# Reading a Minibinder's Interface with a TPR Repeat Protein

Our target, from a Sphaerotilus TPR repeat protein: MHTLNTSSLRRCLSVLVLAGAPLGTAWAGYDDGVVAYQRGRHDVALKEFADAAARGDARAQRSLGLMHERGEGVPRDPAQAAECYRKAIAQGLASAQYNLAFVTQAPQSGAPVAVHLATSRP

Our starting binder, 75 residues long: SLAELRREYRAAKRWFQRNIMNSQLEIDAAKNFMTIQGGEPAEKVRRFVERSKRLKARLQRQYRAIQREYREATA

This is the structural model for those sequences.
């Protein structure tokens, strides 16, 4: 005999609300990309991150940039990675400034660009 | 219903998995940035890393708690 306990359900909801989680069905996008990436399916992850990024998910945009930076599922392309990080910043993910700084100062072109962006203002 | 509870749990699980991974990506990005700073990072970057580590740890604890509650509710 199974008893569904509303107290348990309320505790789950309270944790999600406290963490700022959406309560409805999360549409695939970014979380499908995360699952695929963790399983090493880089071609699937790339498509899922690209789709979610196109819909404005700043975290997906940063993850897409990481895949370009590392050459995962695509040839390594630091310039494309930098563009992805700029978009993630514009979409509100300020921490992508750290990604942008690293990829523009890594030894591939030798140009230190991100320092000026970091000092311009919030 | 049991089917509704399972759907809600799967959504919560995916939410925790992606946010735990995202908090790790925050930590990694800041650590990589610190490597190009010559090993003496600004206090701001260090505080960001510590906040991100605390968030990750909190999410992991909450995730484990949700898993236990789901097990008990479906036992």
């Amino acid at each position: 005999m199974h008893t569904l306990n509303t107290s348990s359900l309320r505790r789950c909801l309270s944790v999600l609300v406290l963490a700022g989680a959406p309560l409805g069905t999360a549409w695939a996008g970014y979380d499908d990309g995360v699952v695929a990436y963790q399983r090493g399916r880089h071609d699937v992850a790339l498509k899922e991150f690209a789709d979610a990024a196109a819909r404005g998910d700043a975290r997906a945009q940063r993850s897409l940039g990481l895949m370009h930076e590392r050459g995962e599922g695509v040839p390594r392309d630091p310039a494309q990675a930098a563009e992805c990080y700029r978009k993630a910043i514009a979409q509100g993910l300020a921490s992508a400034q750290y990604n942008l700084a690293f990829v523009t100062q890594a030894p591939q072109s030798g140009a230190p660009v991100a320092v000026h962006l970091a000092t311009s203002r919030p | 219903s049991l089917a509704e509870l399972r759907r809600e749990y799967r959504a919560a699980k995916r939410w925790f998995q992606r946010n735990i991974m995202n908090s790790q990506l925050e930590i990694d990005a800041a650590k990589n940035f610190m490597t190009i700073q010559g090993g003496e990072p600004a206090e701001k970057v260090r505080r960001f890393v510590e906040r991100s580590k605390r968030l990750k740890a909190r999410l992991q604890r909450q995730y484990r708690a949700i898993q236990r509650e789901y097990r008990e509710a479906t036992a």

The binder's first helix ran from the target's hydrophobic V15, across Y30, D31 and V34, past R59 and R62, to the aromatic pair Y98 and F102. Its second helix also met Y98 and reached back to target S8.

Nothing was tested at the bench: every structure and binding effect was computed. Each design was compared with the working design, meaning the best so far.

## Along the first helix

The first design carried L to M at position 5 and I to L at position 36, which made it bind far worse in the prediction. Binder L5 had grazed target L9, while I36 had rested against target F102 and Q105. The variant could not be placed reliably, so we cannot tell which mutation mattered. Neither was kept.

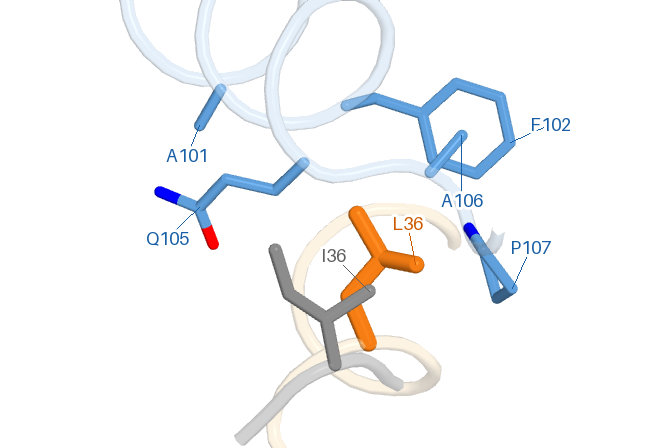
I to L at position 36, with the old side chain gray, the new one orange, and target residues including F102 and Q105 blue. Throughout, dashed lines are the polar contacts of just the one model drawn; the description keeps to bonds found in a majority of the models.

Next, F to M at position 16 and I to Q at position 36 made the modelled binder stick far less tightly. Binder F16 had covered target V15, and glutamine put a polar amide where isoleucine had met target F102. Poorer hydrophobic packing was plausible, but no dependable structure emerged to show it. We stayed with the start.

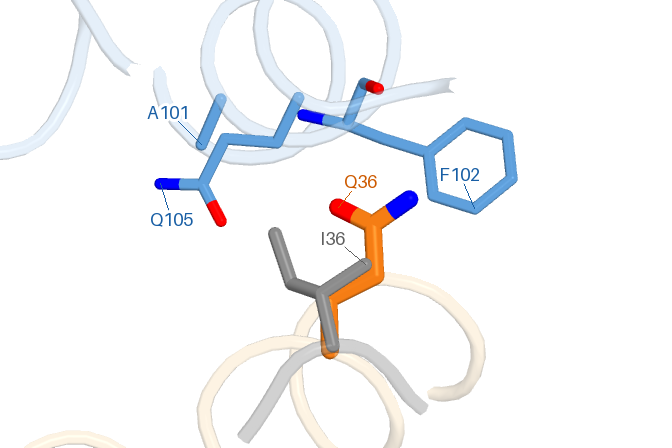
I to Q at position 36, laid onto the earlier pose beside target A101, F102 and Q105.

Then came M to F at position 21, and the predicted hold was far tighter. Methionine had touched target V34; phenylalanine reached Y37 and Q38 as well, and the binder shifted. A broad, rigid ring probably covered this helical surface better than a flexible chain. This became the working design.

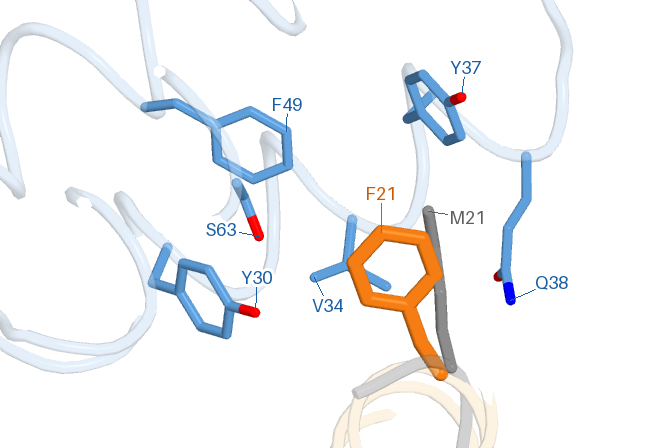
M to F at position 21, beside target V34, Y37 and Q38.

D to L at position 28 left computed binding about the same. Aspartate had no lasting partner, and leucine only brushed target R70, apparently burying too little surface to matter. The mutation was dropped.

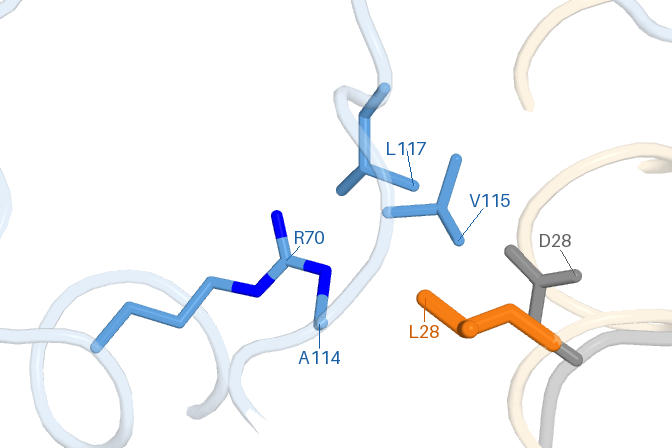
D to L at position 28, near target R70.

Together, W to Y at position 15 and E to D at position 26 were predicted to make the binder stick more tightly. Tyrosine gave up tryptophan's contact with target L16. The shorter acid lost a salt bridge to target R59 but kept one to R62, along with a hydrogen bond to S95. Binder F48 also settled against S95. Perhaps the smaller residues allowed a closer fit, though neither was tested alone. Both were carried forward.

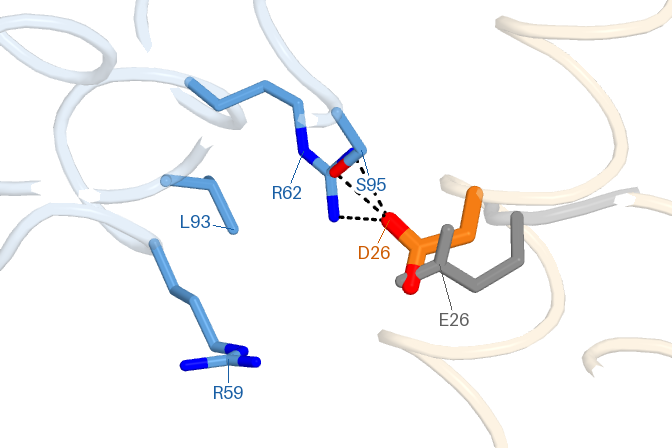
E to D at position 26, with target R59, R62 and S95.

## The target's N-terminal helix and the Y30 patch

The next mutation was E to F at position 69, and the modelled hold was neither tighter nor looser. A hydrogen bond to target S8 gave way to hydrophobic contact with L9, seemingly an even trade. Glutamate stayed.

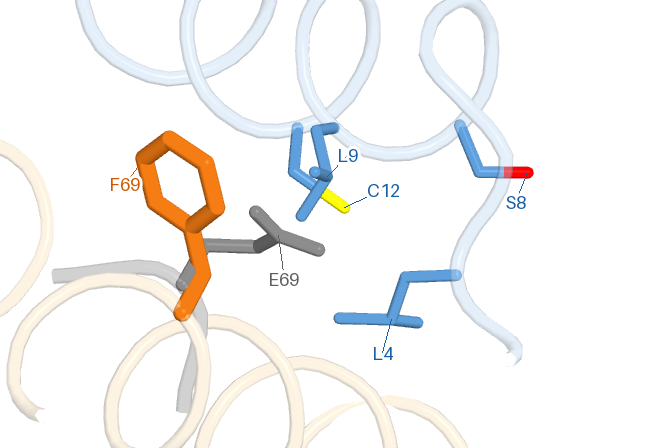
E to F at position 69, beside target S8 and L9.

With Y to W at position 15 and Q to I at position 17, the design was expected to bind no differently. The pose moved, but neither ring at 15 had a steady partner, and isoleucine, like glutamine, only skimmed target V34, V35 and Q38. Neither mutation was retained.

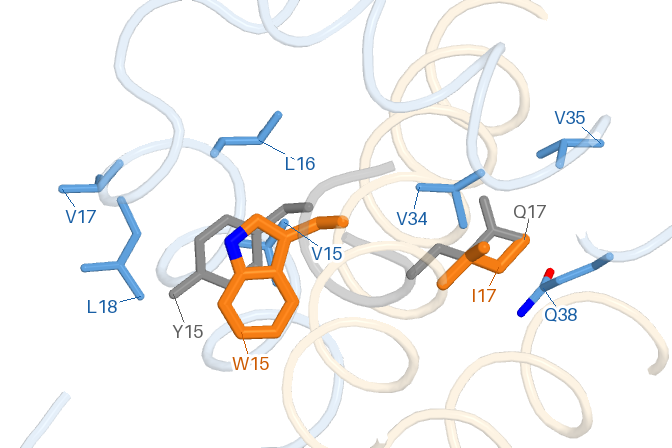
Y to W at position 15 and Q to I at position 17, with target L16, V34, V35 and Q38.

R to I at position 18, with V to A at position 45, made the binder stick more tightly in the model. Arginine had lain against target W27, Y30 and D31, forming a salt bridge with the last. Isoleucine gave up the bridge and W27, but added the hydrophobic V34. Alanine still met target Y98. As the pose shifted, binder Y15 reached target L16 and binder I66 reached target L9, so the benefit may have been spread across the interface. Both mutations entered the working design.

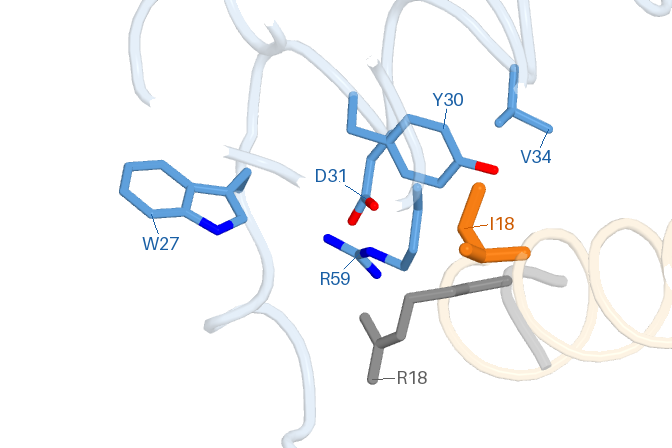
R to I at position 18, with target Y30, D31 and V34.

## The aromatic patch and the polar contacts

We come to A to V at position 30 and N to L at position 32: the predicted hold was looser. Position 30 still met target Y98, and position 32 still met target F102, so the contacts did not explain the loss. The pair was set aside.

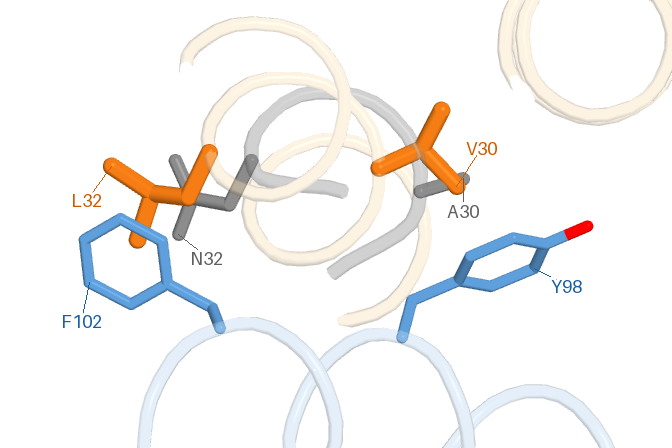
A to V at position 30 and N to L at position 32, beside target Y98 and F102.

F to D at position 33 and P to I at position 41 made computed binding worse. Phenylalanine had spanned target Y98 and A101; aspartate reached only Y98. Position 41 stayed off the interface. Replacing a hydrophobic ring with a charge was the likelier cause, although removing proline could affect the backbone. Neither was kept.

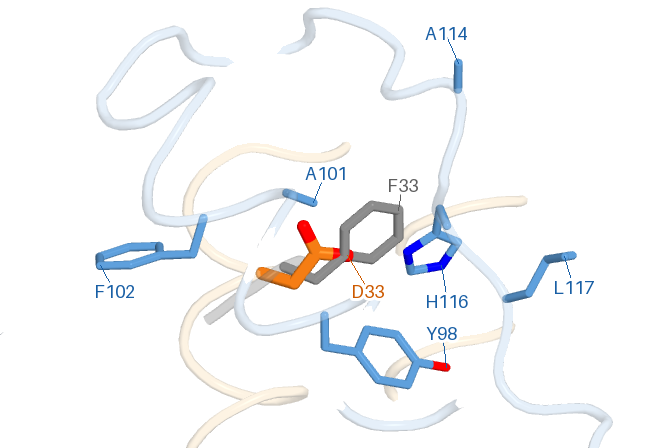
F to D at position 33, with target Y98, A101 and F102.

With E to D at position 8 and I to R at position 18, the binder was predicted to stick much as before. Position 8 let go of target L13, and arginine traded target V34 for the D31 salt bridge. In the shifted pose, binder N22 met target R59, while binder Y15 and I66 left target L16 and C12, respectively. This cautioned against crediting isoleucine alone for the earlier gain. The working design stood.

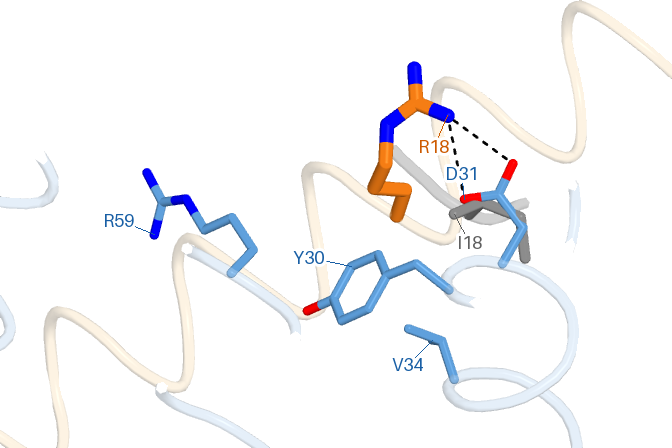
I to R at position 18, with target Y30, D31 and V34.

The mutations were now F to Y at position 33 and R to W at position 51, and the computed hold hardly changed. Tyrosine preserved the contacts with target Y98 and A101, suggesting that either ring suited this surface. Position 51 engaged nothing steadily, before or after. Neither was adopted.

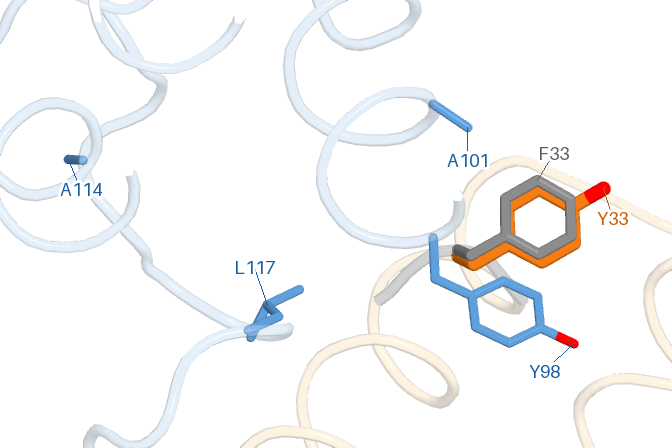
F to Y at position 33, beside target Y98 and A101.

E to R at position 4 and Q to R at position 62 made no real difference to predicted binding. Neither original residue had a stable contact. The new binder R4 sat near target R10, a potentially repulsive pairing, while position 62 remained unengaged. Both were dropped.

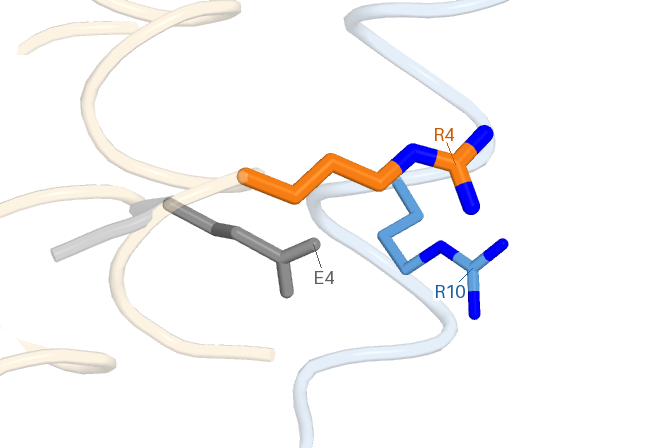
E to R at position 4, near target R10.

E to D at position 8, paired with N to D at position 22, left the modelled binder sticking about as tightly. Position 8 still touched target L13, and D22 kept asparagine's packing and hydrogen bond with target Y30, plausibly because both side chains can accept such a bond. Binder I66 lost target C12. Nothing was carried forward.

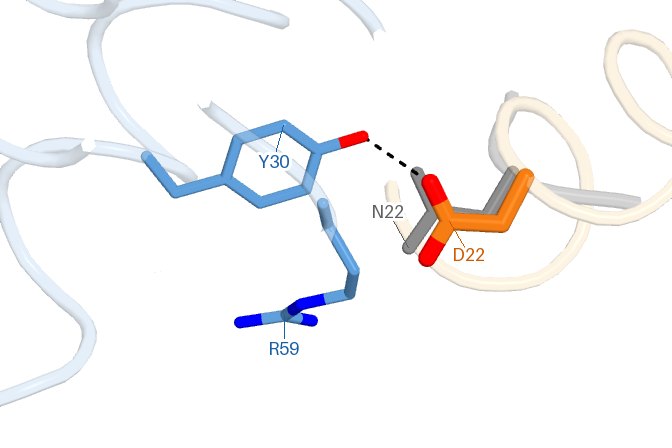
N to D at position 22, with target Y30 and R59.

## Around target F102 and L16

A single mutation followed, F to E at position 33, and the expected hold was looser. Glutamate kept target Y98 but lost A101. The binder moved, and its I36 came away from target F102 and Q105. The ring therefore seemed to support neighbouring contacts as well as its own, and it stayed.

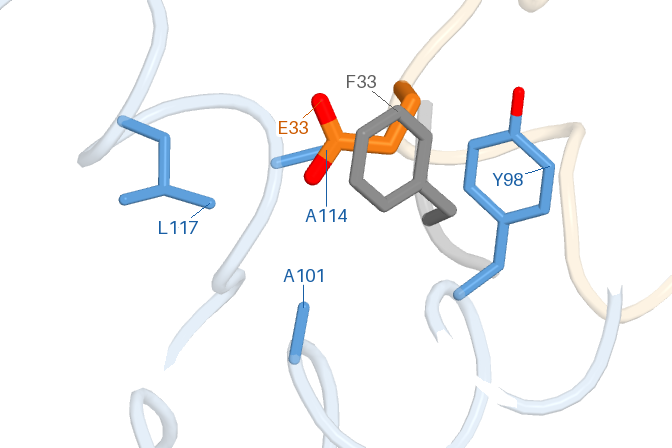
F to E at position 33, beside target Y98 and A101.

F to V at position 33 and I to L at position 36 made the design bind worse in the model. Valine retained target Y98 without A101; leucine retained target F102 and A106 without Q105. New contacts, from binder A29 to target Y98 and binder E72 to target L4, evidently did not compensate. Shape probably mattered here as well as hydrophobicity. Both mutations were discarded.

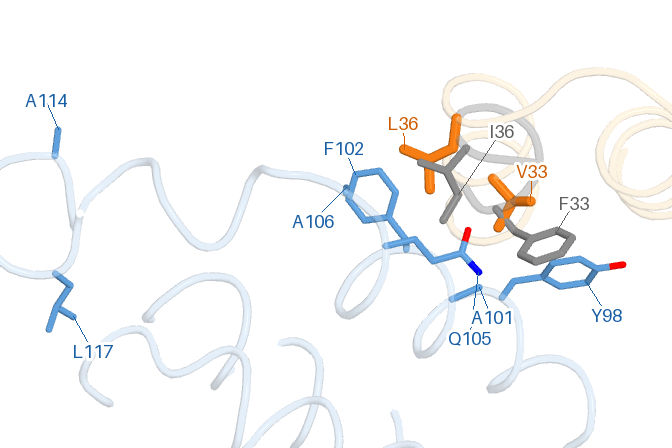
F to V at position 33 and I to L at position 36, with target Y98, A101, F102 and Q105.

F to M at position 16 and N to Y at position 32 were predicted to make the binder stick less tightly. Methionine found target L16 where phenylalanine had lacked a regular partner, and position 32 stayed on target F102. The pose shifted: binder E69 gained target L9, binder I66 lost it, and binder E8 left target L13. That rearrangement may have been costly, but neither mutation could be singled out. Neither was kept.

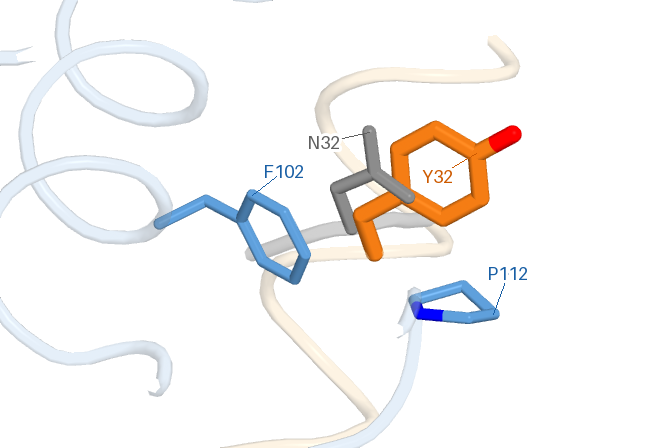
N to Y at position 32, with target F102 and P112.

For E to D at position 8 and F to Y at position 16, the computed hold was essentially unchanged. Aspartate remained on target L13 and tyrosine picked up target L16, while binder I66 lost target L9, perhaps cancelling any gain. The working design remained.

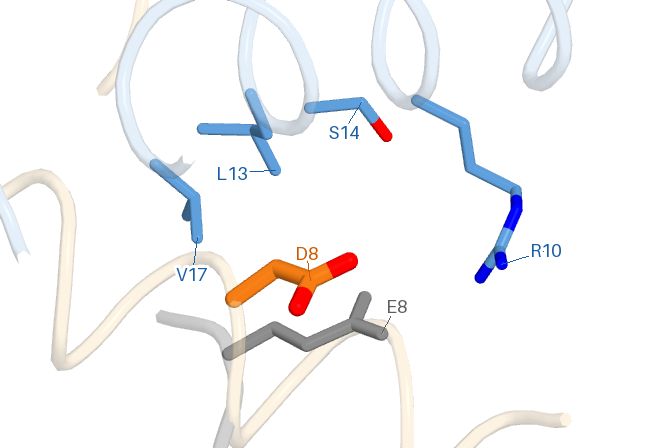
E to D at position 8, near target R10 and L13.

## The whole interface

The best design overall was this one: SLAELRREYRAAKRYFQINIFNSQLDIDAAKNFMTIQGGEPAEKARRFVERSKRLKARLQRQYRAIQREYREATA

It carried W to Y at position 15, R to I at 18, M to F at 21, E to D at 26 and V to A at 45. Its interface was confidently modelled, and its predicted binding was far better than the start's.

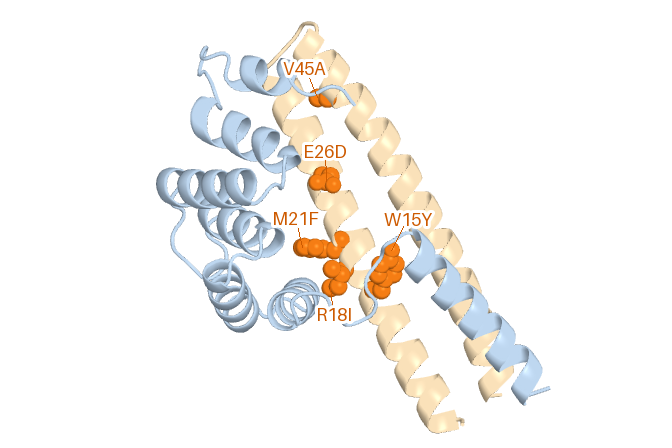
The final complex, with the target pale blue, the binder pale orange, and side chains differing from the start as orange spheres.

So what did this target want? The predictions favored aromatic rings at two binder positions: phenylalanine at 21, across target V34, Y37 and Q38, and phenylalanine or tyrosine at 33, spanning target Y98 and A101. The favored design also had isoleucine at 36 against target F102, and a short acid at 26 linking target R62 and S95. Isoleucine at 18 and alanine at 45 were favored as a pair, although arginine at 18 was tolerated.

The predictions argued against an acid at 33. Less certainly, since these mutations came in pairs, they also disfavored valine there, replacing isoleucine at 36, and larger hydrophobic side chains at 30 and 32. Mutations at the fringe, such as at 28 and 69, made little predicted difference.